Tuning a minibinder against a methyltransferase DNA-binding domain

The target is a methylated-DNA-[protein]-cysteine S-methyltransferase DNA binding domain-containing protein from the Microgenomates group, possibly a single domain of it: MRRPKIIRQLKNNNFFERVYAVVRKIPEGYVMSYGQVALILDMPRAAREVGWALSRVEDRDMVPWWRVVNNKGRVSIKGQYSAEEQRQLLLQEGIKVSKDFTFEIEKYRFNP

The starting design is a 64-residue minibinder: MTQEEAIAEGEKALREYKEGRADVDHLEVMAEILEREKKNGDAGDERLDRVLRLLEDALREARQ

In silico complex, binder last:
Amino acid sequence: MRRPKIIRQLKNNNFFERVYAVVRKIPEGYVMSYGQVALILDMPRAAREVGWALSRVEDRDMVPWWRVVNNKGRVSIKGQYSAEEQRQLLLQEGIKVSKDFTFEIEKYRFNP
Amino acid sequence: MTQEEAIAEGEKALREYKEGRADVDHLEVMAEILEREKKNGDAGDERLDRVLRLLEDALREARQ
């Protein structure tokens, strides 16, 4: 029953739903980076794709997409949401995001 | 973020795969992204369809 480690029946079908499931676990007042989400999914090179999935969140998905930021503490969501909208949602949770869309990510980083 | 950017990233993933540099996880994610973009599109996109087919072929090859 040996499987080559590089041959996969990967857990990547439903990537969007897997991203959303991870992000739903981020508590209010905390954030994760796109790279952290990708690492939890065992896909360390997929940070851009995580951002893609989060840019497609709809209200009915009930995903706190705003709690995911870049690893240097910059608000960077694109697409149907704006950086200012993300900033305001984070401010409402007590995360101090400056007007240049940066903050001290290590103060709020969720490490599950 | 745009459909055009997703198609280009899928093409890049295919090139890197052919050159031995892409990982299979990236191919799988790009296939899912492009499938989702295809379902959201109103008109057929020949480039998107071609890239998606090539990604699926590469994934079948990698899973042998």

The site on the target combines hydrophobic side chains (Phe15, Phe16, Met43, Trp52) with charged ones (Arg45, Arg48, Glu49, Arg56), spread over helices and neighbouring loops. The binder's first helix lies against target Trp52 and Arg48, while its second helix supplies most of the other contacts.

All binding verdicts here come from computed assessments of predicted structures, with nothing measured. Each trial mutates the template, meaning the best design so far.

1. E32I replaces a glutamate in the binder's second helix that rests against target Asn14, Phe15 and Phe16 and hydrogen bonds to their backbone. Predicted affinity decreases sharply, and the starting design remains the template. The mutant cannot be placed reliably on the target. Isoleucine has no side-chain oxygen to accept hydrogen bonds from backbone NH groups, so the mutation probably removes an anchor.

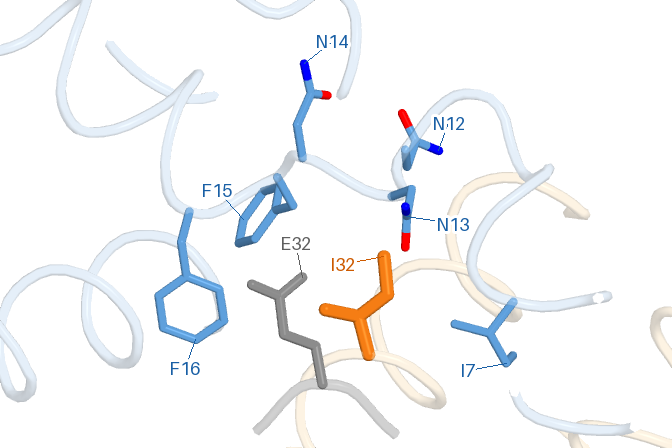
E32I beside target Asn14, Phe15 and Phe16, with the old side chain in gray, the new one in orange and target residues in blue. The close-ups each come from a single predicted structure, whose polar contacts are dashed; some don't hold up in repeat predictions, and the text doesn't count them.

2. H26W/M30Y changes two second-helix residues that face target Glu49: His26 hydrogen bonds to it and Met30 leans on it. The pair is predicted to improve binding and becomes the template. The binder shifts, with Trp26 lying across target Met43, Arg45, Ala46 and Glu49, and Tyr30 both touching and hydrogen bonding to Glu49. The broad indole likely covers more surface while the tyrosine hydroxyl takes over the histidine's polar role, though the trial cannot divide the credit.

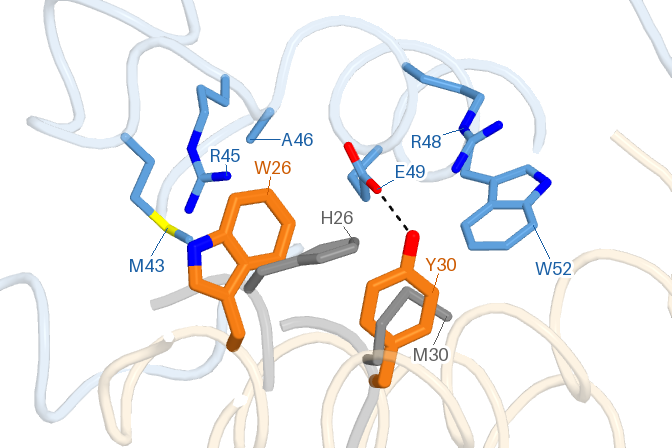
H26W/M30Y with target Met43, Arg45, Ala46 and Glu49.

3. I33M alters a second-helix isoleucine that sits against target Phe16, Glu49 and Trp52. The mutant is a poorer predicted binder and is set aside. Methionine reaches the same residues, so the contacts do not explain the difference.

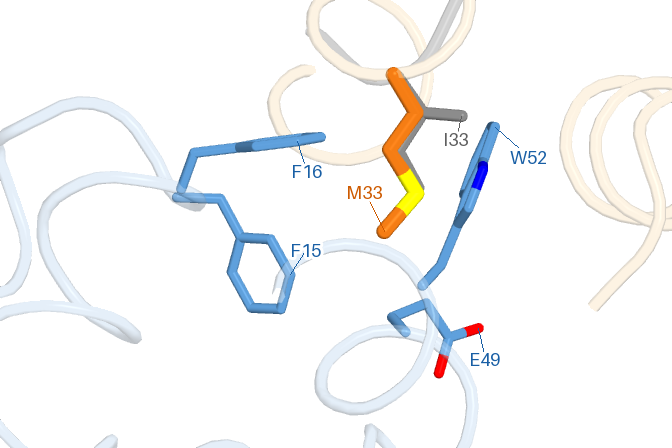
I33M among target Phe15, Phe16, Glu49 and Trp52.

4. A6V enlarges a first-helix alanine that contacts target Trp52. Predicted affinity increases, and Val6 joins Trp26 and Tyr30 in the template. The valine has the same partner as the alanine, and its extra methyl groups plausibly fit more closely against the flat, nonpolar ring.

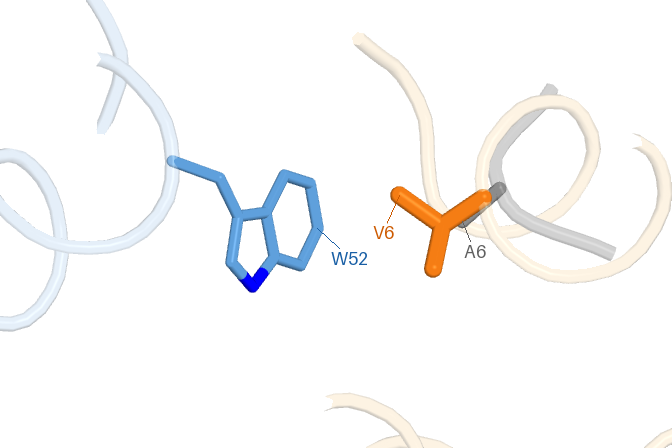
A6V next to target Trp52.

5. W26F/E32V shrinks the ring that spans target Met43, Arg45, Ala46 and Glu49, and replaces the glutamate bonded to the backbone of target Phe15 and Phe16. This is predicted to weaken binding greatly, so the template stands. In the shifted complex, Phe26 reaches only Arg45 and Ala46, while Val32 keeps the glutamate's neighbours without its hydrogen bonds. Either loss could be responsible, and a new bond from binder Arg36 to the backbone of target Arg56 evidently does not compensate.

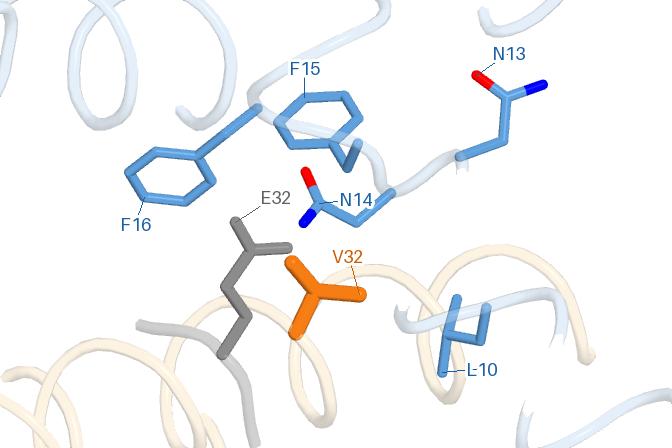
E32V with target Asn14, Phe15 and Phe16.

6. W26H/Y30M restores the starting residues in place of the tryptophan on the target's Met43 patch and the tyrosine bonded to target Glu49. The reversal is expected to hurt considerably and is not kept. His26 bonds to Glu49 again but leaves the rest of the patch uncovered, and Met30 only grazes Glu49. The binder also moves, and its Glu32 loses the bond to the backbone of target Phe16, which suggests that the aromatic pair helps position the whole helix.

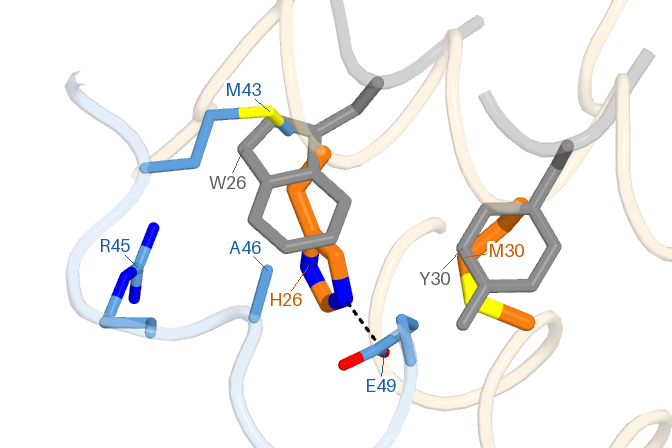
W26H/Y30M facing target Met43, Arg45, Ala46 and Glu49.

7. Q64F changes the binder's last residue, a loop glutamine that just brushes target Arg3. The result is a much poorer predicted binder, and Gln64 stays. Phe64 finds no consistent partner on the target. The contacts do not account for so large an effect, although an exposed hydrophobic ring may be unfavorable here.

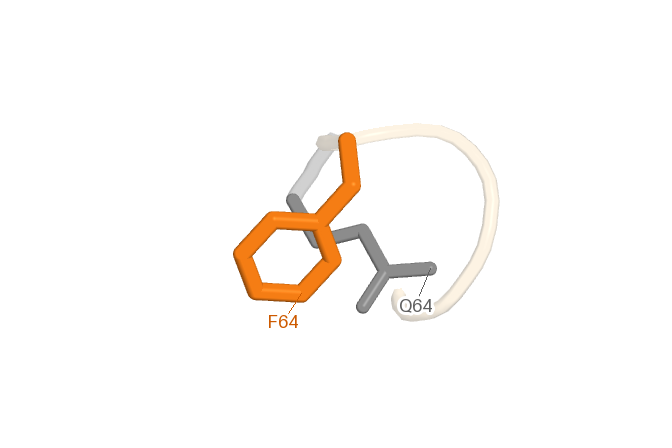
Q64F, with the old binder laid onto the new pose and no target residue close enough to draw.

8. E28D/Y30F shortens a second-helix glutamate that skims target Leu10, Lys11 and Asn13, and removes the tyrosine hydroxyl that bonds to target Glu49. Predicted affinity decreases steeply, leaving the template as it is. Asp28 now touches Asn13 and makes a backbone hydrogen bond with it. Phe30 still meets Glu49 but cannot bond to it, and binder Trp26 loses contact with target Met43. The missing hydroxyl is a reasonable suspect, but its effect cannot be separated from that of E28D.

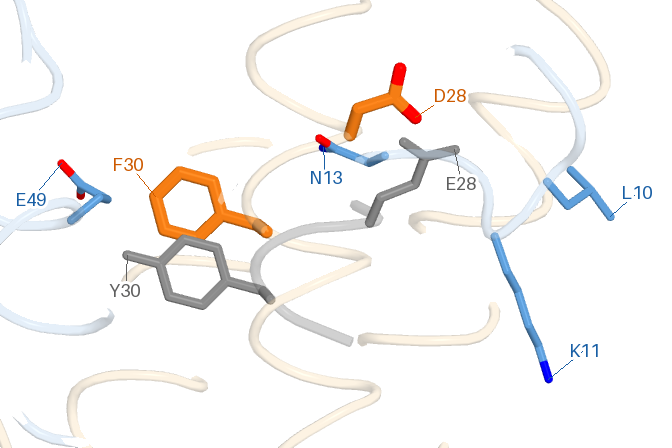
E28D/Y30F with target Leu10, Lys11, Asn13 and Glu49.

9. W26A/E32P replaces both the indole lying over target Met43, Arg45, Ala46 and Glu49 and the carboxylate holding the backbone of target Phe15 and Phe16. The combination is predicted to impair binding severely and is dropped. Ala26 has no lasting contact, and Pro32 touches Asn14 and Phe16 without hydrogen bonding. The binder shifts, bringing its Ile33 against target Phe15. Both anchors appear lost, and proline, which lacks a backbone NH, may also distort the helix.

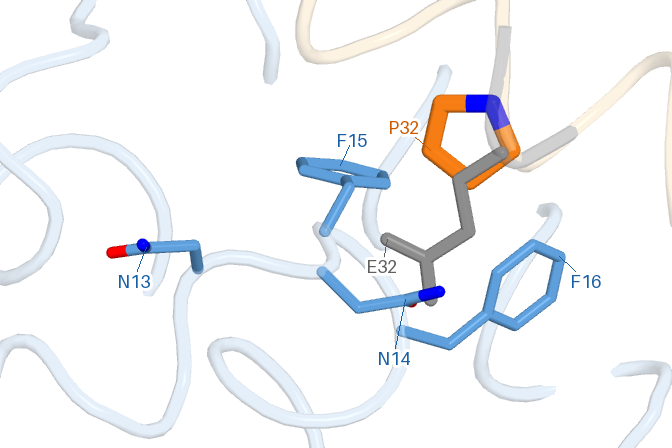
E32P near target Asn13, Asn14, Phe15 and Phe16.

10. W26V/E32P puts valine in place of the tryptophan on the target's Met43 patch, again with proline for the glutamate at target Phe15 and Phe16. A large decrease in predicted affinity follows, and the template is unchanged. No dependable bound arrangement emerges, so new contacts cannot be read. Valine is hydrophobic but probably too short to stand in for an indole, and proline brings the same risks as before.

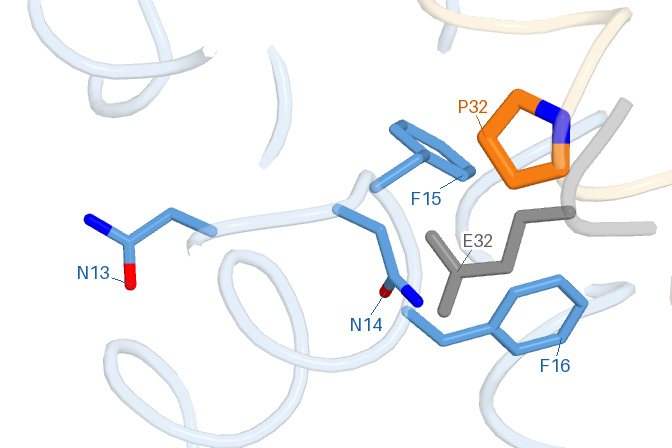
E32P alongside target Asn13, Asn14, Phe15 and Phe16.

11. V24P/W26V changes a valine early in the second helix, in marginal contact with target Leu10, along with the tryptophan covering target Met43, Arg45, Ala46 and Glu49. The mutations are expected to hurt badly, and neither is retained. The binder shifts, and neither new residue keeps a stable contact. Because Glu32 is still present, the result fits the idea that Trp26 matters in its own right, although the proline may share the blame.

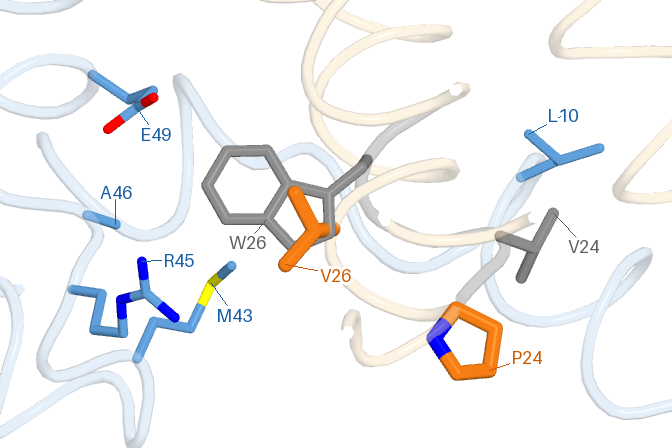
V24P/W26V with target Leu10, Met43, Arg45, Ala46 and Glu49.

12. I33M returns, now on the template containing Val6, where Ile33 touches target Phe16 and Trp52. Here it is predicted to strengthen binding, and Met33 enters the template. Methionine keeps both aromatic partners and also reaches target Glu49, which the isoleucine contacts in trial 3 but not here. The two templates differ only by A6V, and binder positions 6 and 33 both meet target Trp52. Val6 may therefore adjust the fit enough to favor a longer, more flexible side chain.

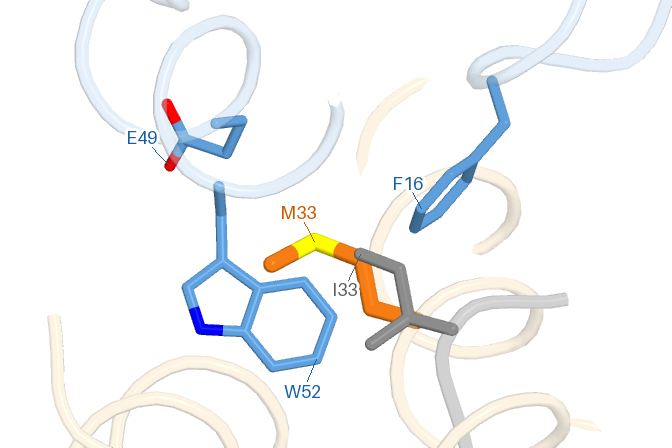
I33M among target Phe16, Glu49 and Trp52.

13. W26E/E37R substitutes an acid for the tryptophan on the target's Met43 patch and reverses the charge of a second-helix glutamate that touches target Trp52 and forms a salt bridge with target Arg56. The mutant is a far poorer predicted binder and is discarded. Its placement on the target is uncertain. Beyond the lost indole, repulsion is a plausible cause, since the template's arrangement would put Glu26 near target Glu49 and Arg37 near target Arg56.

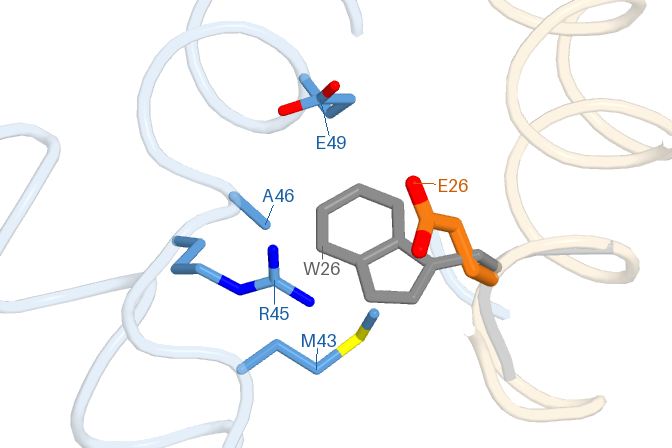
W26E with target Met43, Arg45, Ala46 and Glu49, the variant laid onto the earlier design's pose.

14. D42K reverses the charge of a binder loop aspartate that has no regular contact with the target. Predicted affinity is essentially unchanged, and the template keeps Asp42. Lys42 also stays out of the interface, which probably explains why its charge matters little.

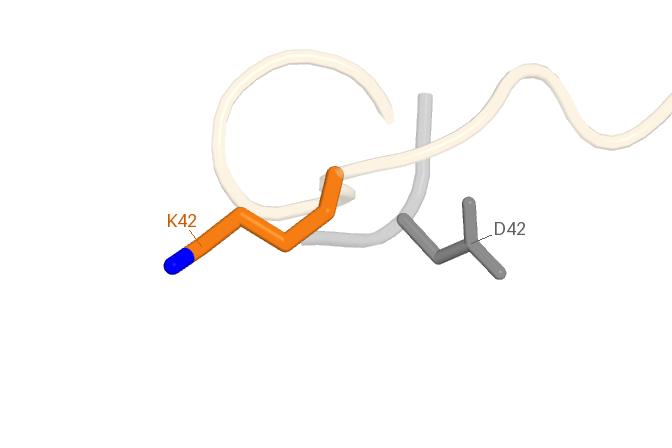
D42K, with no target residue near enough to draw.

15. Q3L/R36H changes a first-helix glutamine with no persistent target contact and a second-helix arginine that rests on target Phe16. The pair is expected neither to help nor to hurt appreciably and is not carried forward. Leu3 meets target Trp52, His36 touches target Phe16 and Arg56, and binder Met1 gains contact with target Glu49. These additions may be too peripheral to matter, or the two mutations may offset each other.

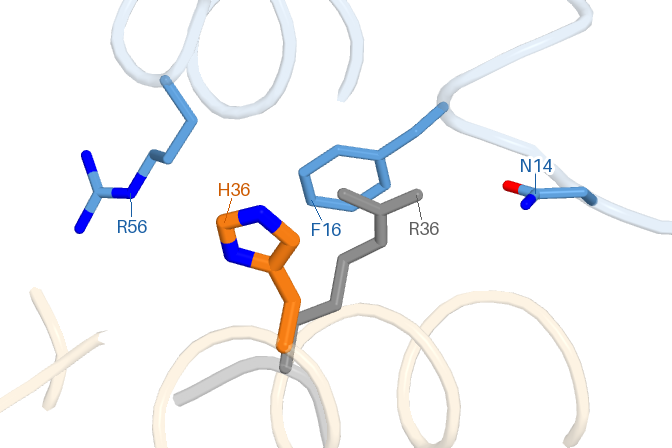
R36H with target Asn14, Phe16 and Arg56.

16. E32Q swaps in a neutral amide for the carboxylate that nestles against target Asn14, Phe15 and Phe16 and bonds to the backbone of both phenylalanines. It is predicted to weaken binding, so Glu32 stays. Gln32 bonds to the backbone of target Asn13 and Phe15 and touches Asn14, but loses the Phe16 bond and the packing against the phenylalanines. As the two side chains are nearly the same size, the site seems to prefer a charged group whose oxygens can both accept hydrogen bonds.

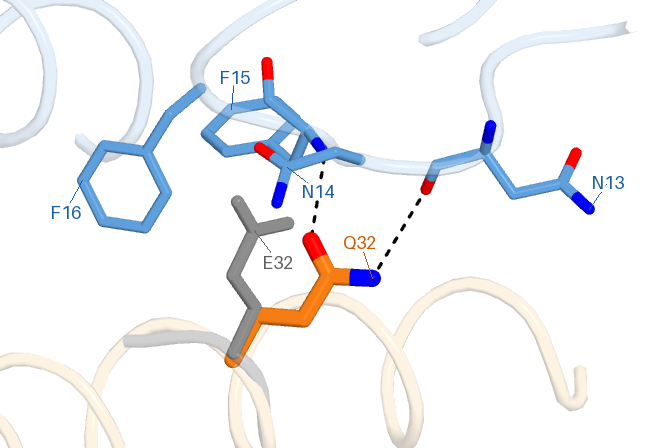
E32Q beside target Asn13, Asn14, Phe15 and Phe16.

The best design is the template from trial 12, carrying A6V/H26W/M30Y/I33M. It is a far better predicted binder than the start, and its interface is modelled with confidence.

Its sequence is: MTQEEVIAEGEKALREYKEGRADVDWLEVYAEMLEREKKNGDAGDERLDRVLRLLEDALREARQ

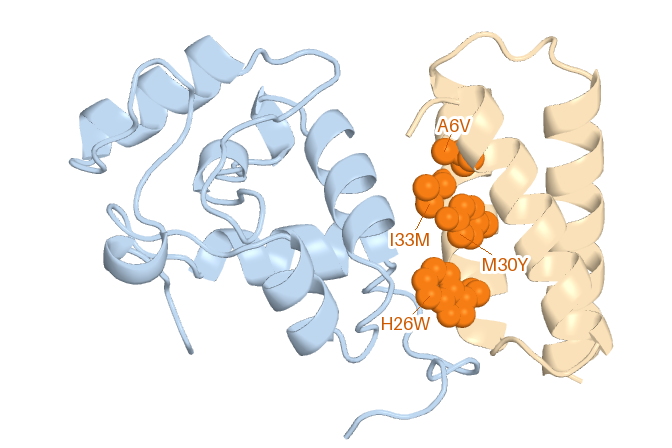
The whole final complex, with the target in pale blue, the binder in pale orange and the side chains that differ from the start as orange spheres.

For this target, the predictions favor a binder helix with both a polar and an aromatic anchor. Binder position 32 does best as glutamate, bonded to the backbone of target Phe15 and Phe16, and even glutamine falls short. Position 26 favors tryptophan over target Met43, Arg45, Ala46 and Glu49, paired with a tyrosine at position 30 that hydrogen bonds to Glu49. The evidence for these aromatic residues comes entirely from paired mutations.

Around target Trp52, the predictions favor nonpolar packing from valine at binder position 6 and methionine at position 33, the latter only once the valine is present. The final model also retains binder Val29 against target Phe15, Met43 and Glu49, and salt bridges from binder Glu9 to target Arg48 and from binder Glu37 to target Arg56, though none of these is tested alone.

The predictions disfavor designs that remove the carboxylate at binder position 32, shrink the side chain at 26, drop the hydroxyl at 30 or end in phenylalanine. Prolines in the second helix and charges facing like charges on the target also look best avoided, although each appears only alongside other changes.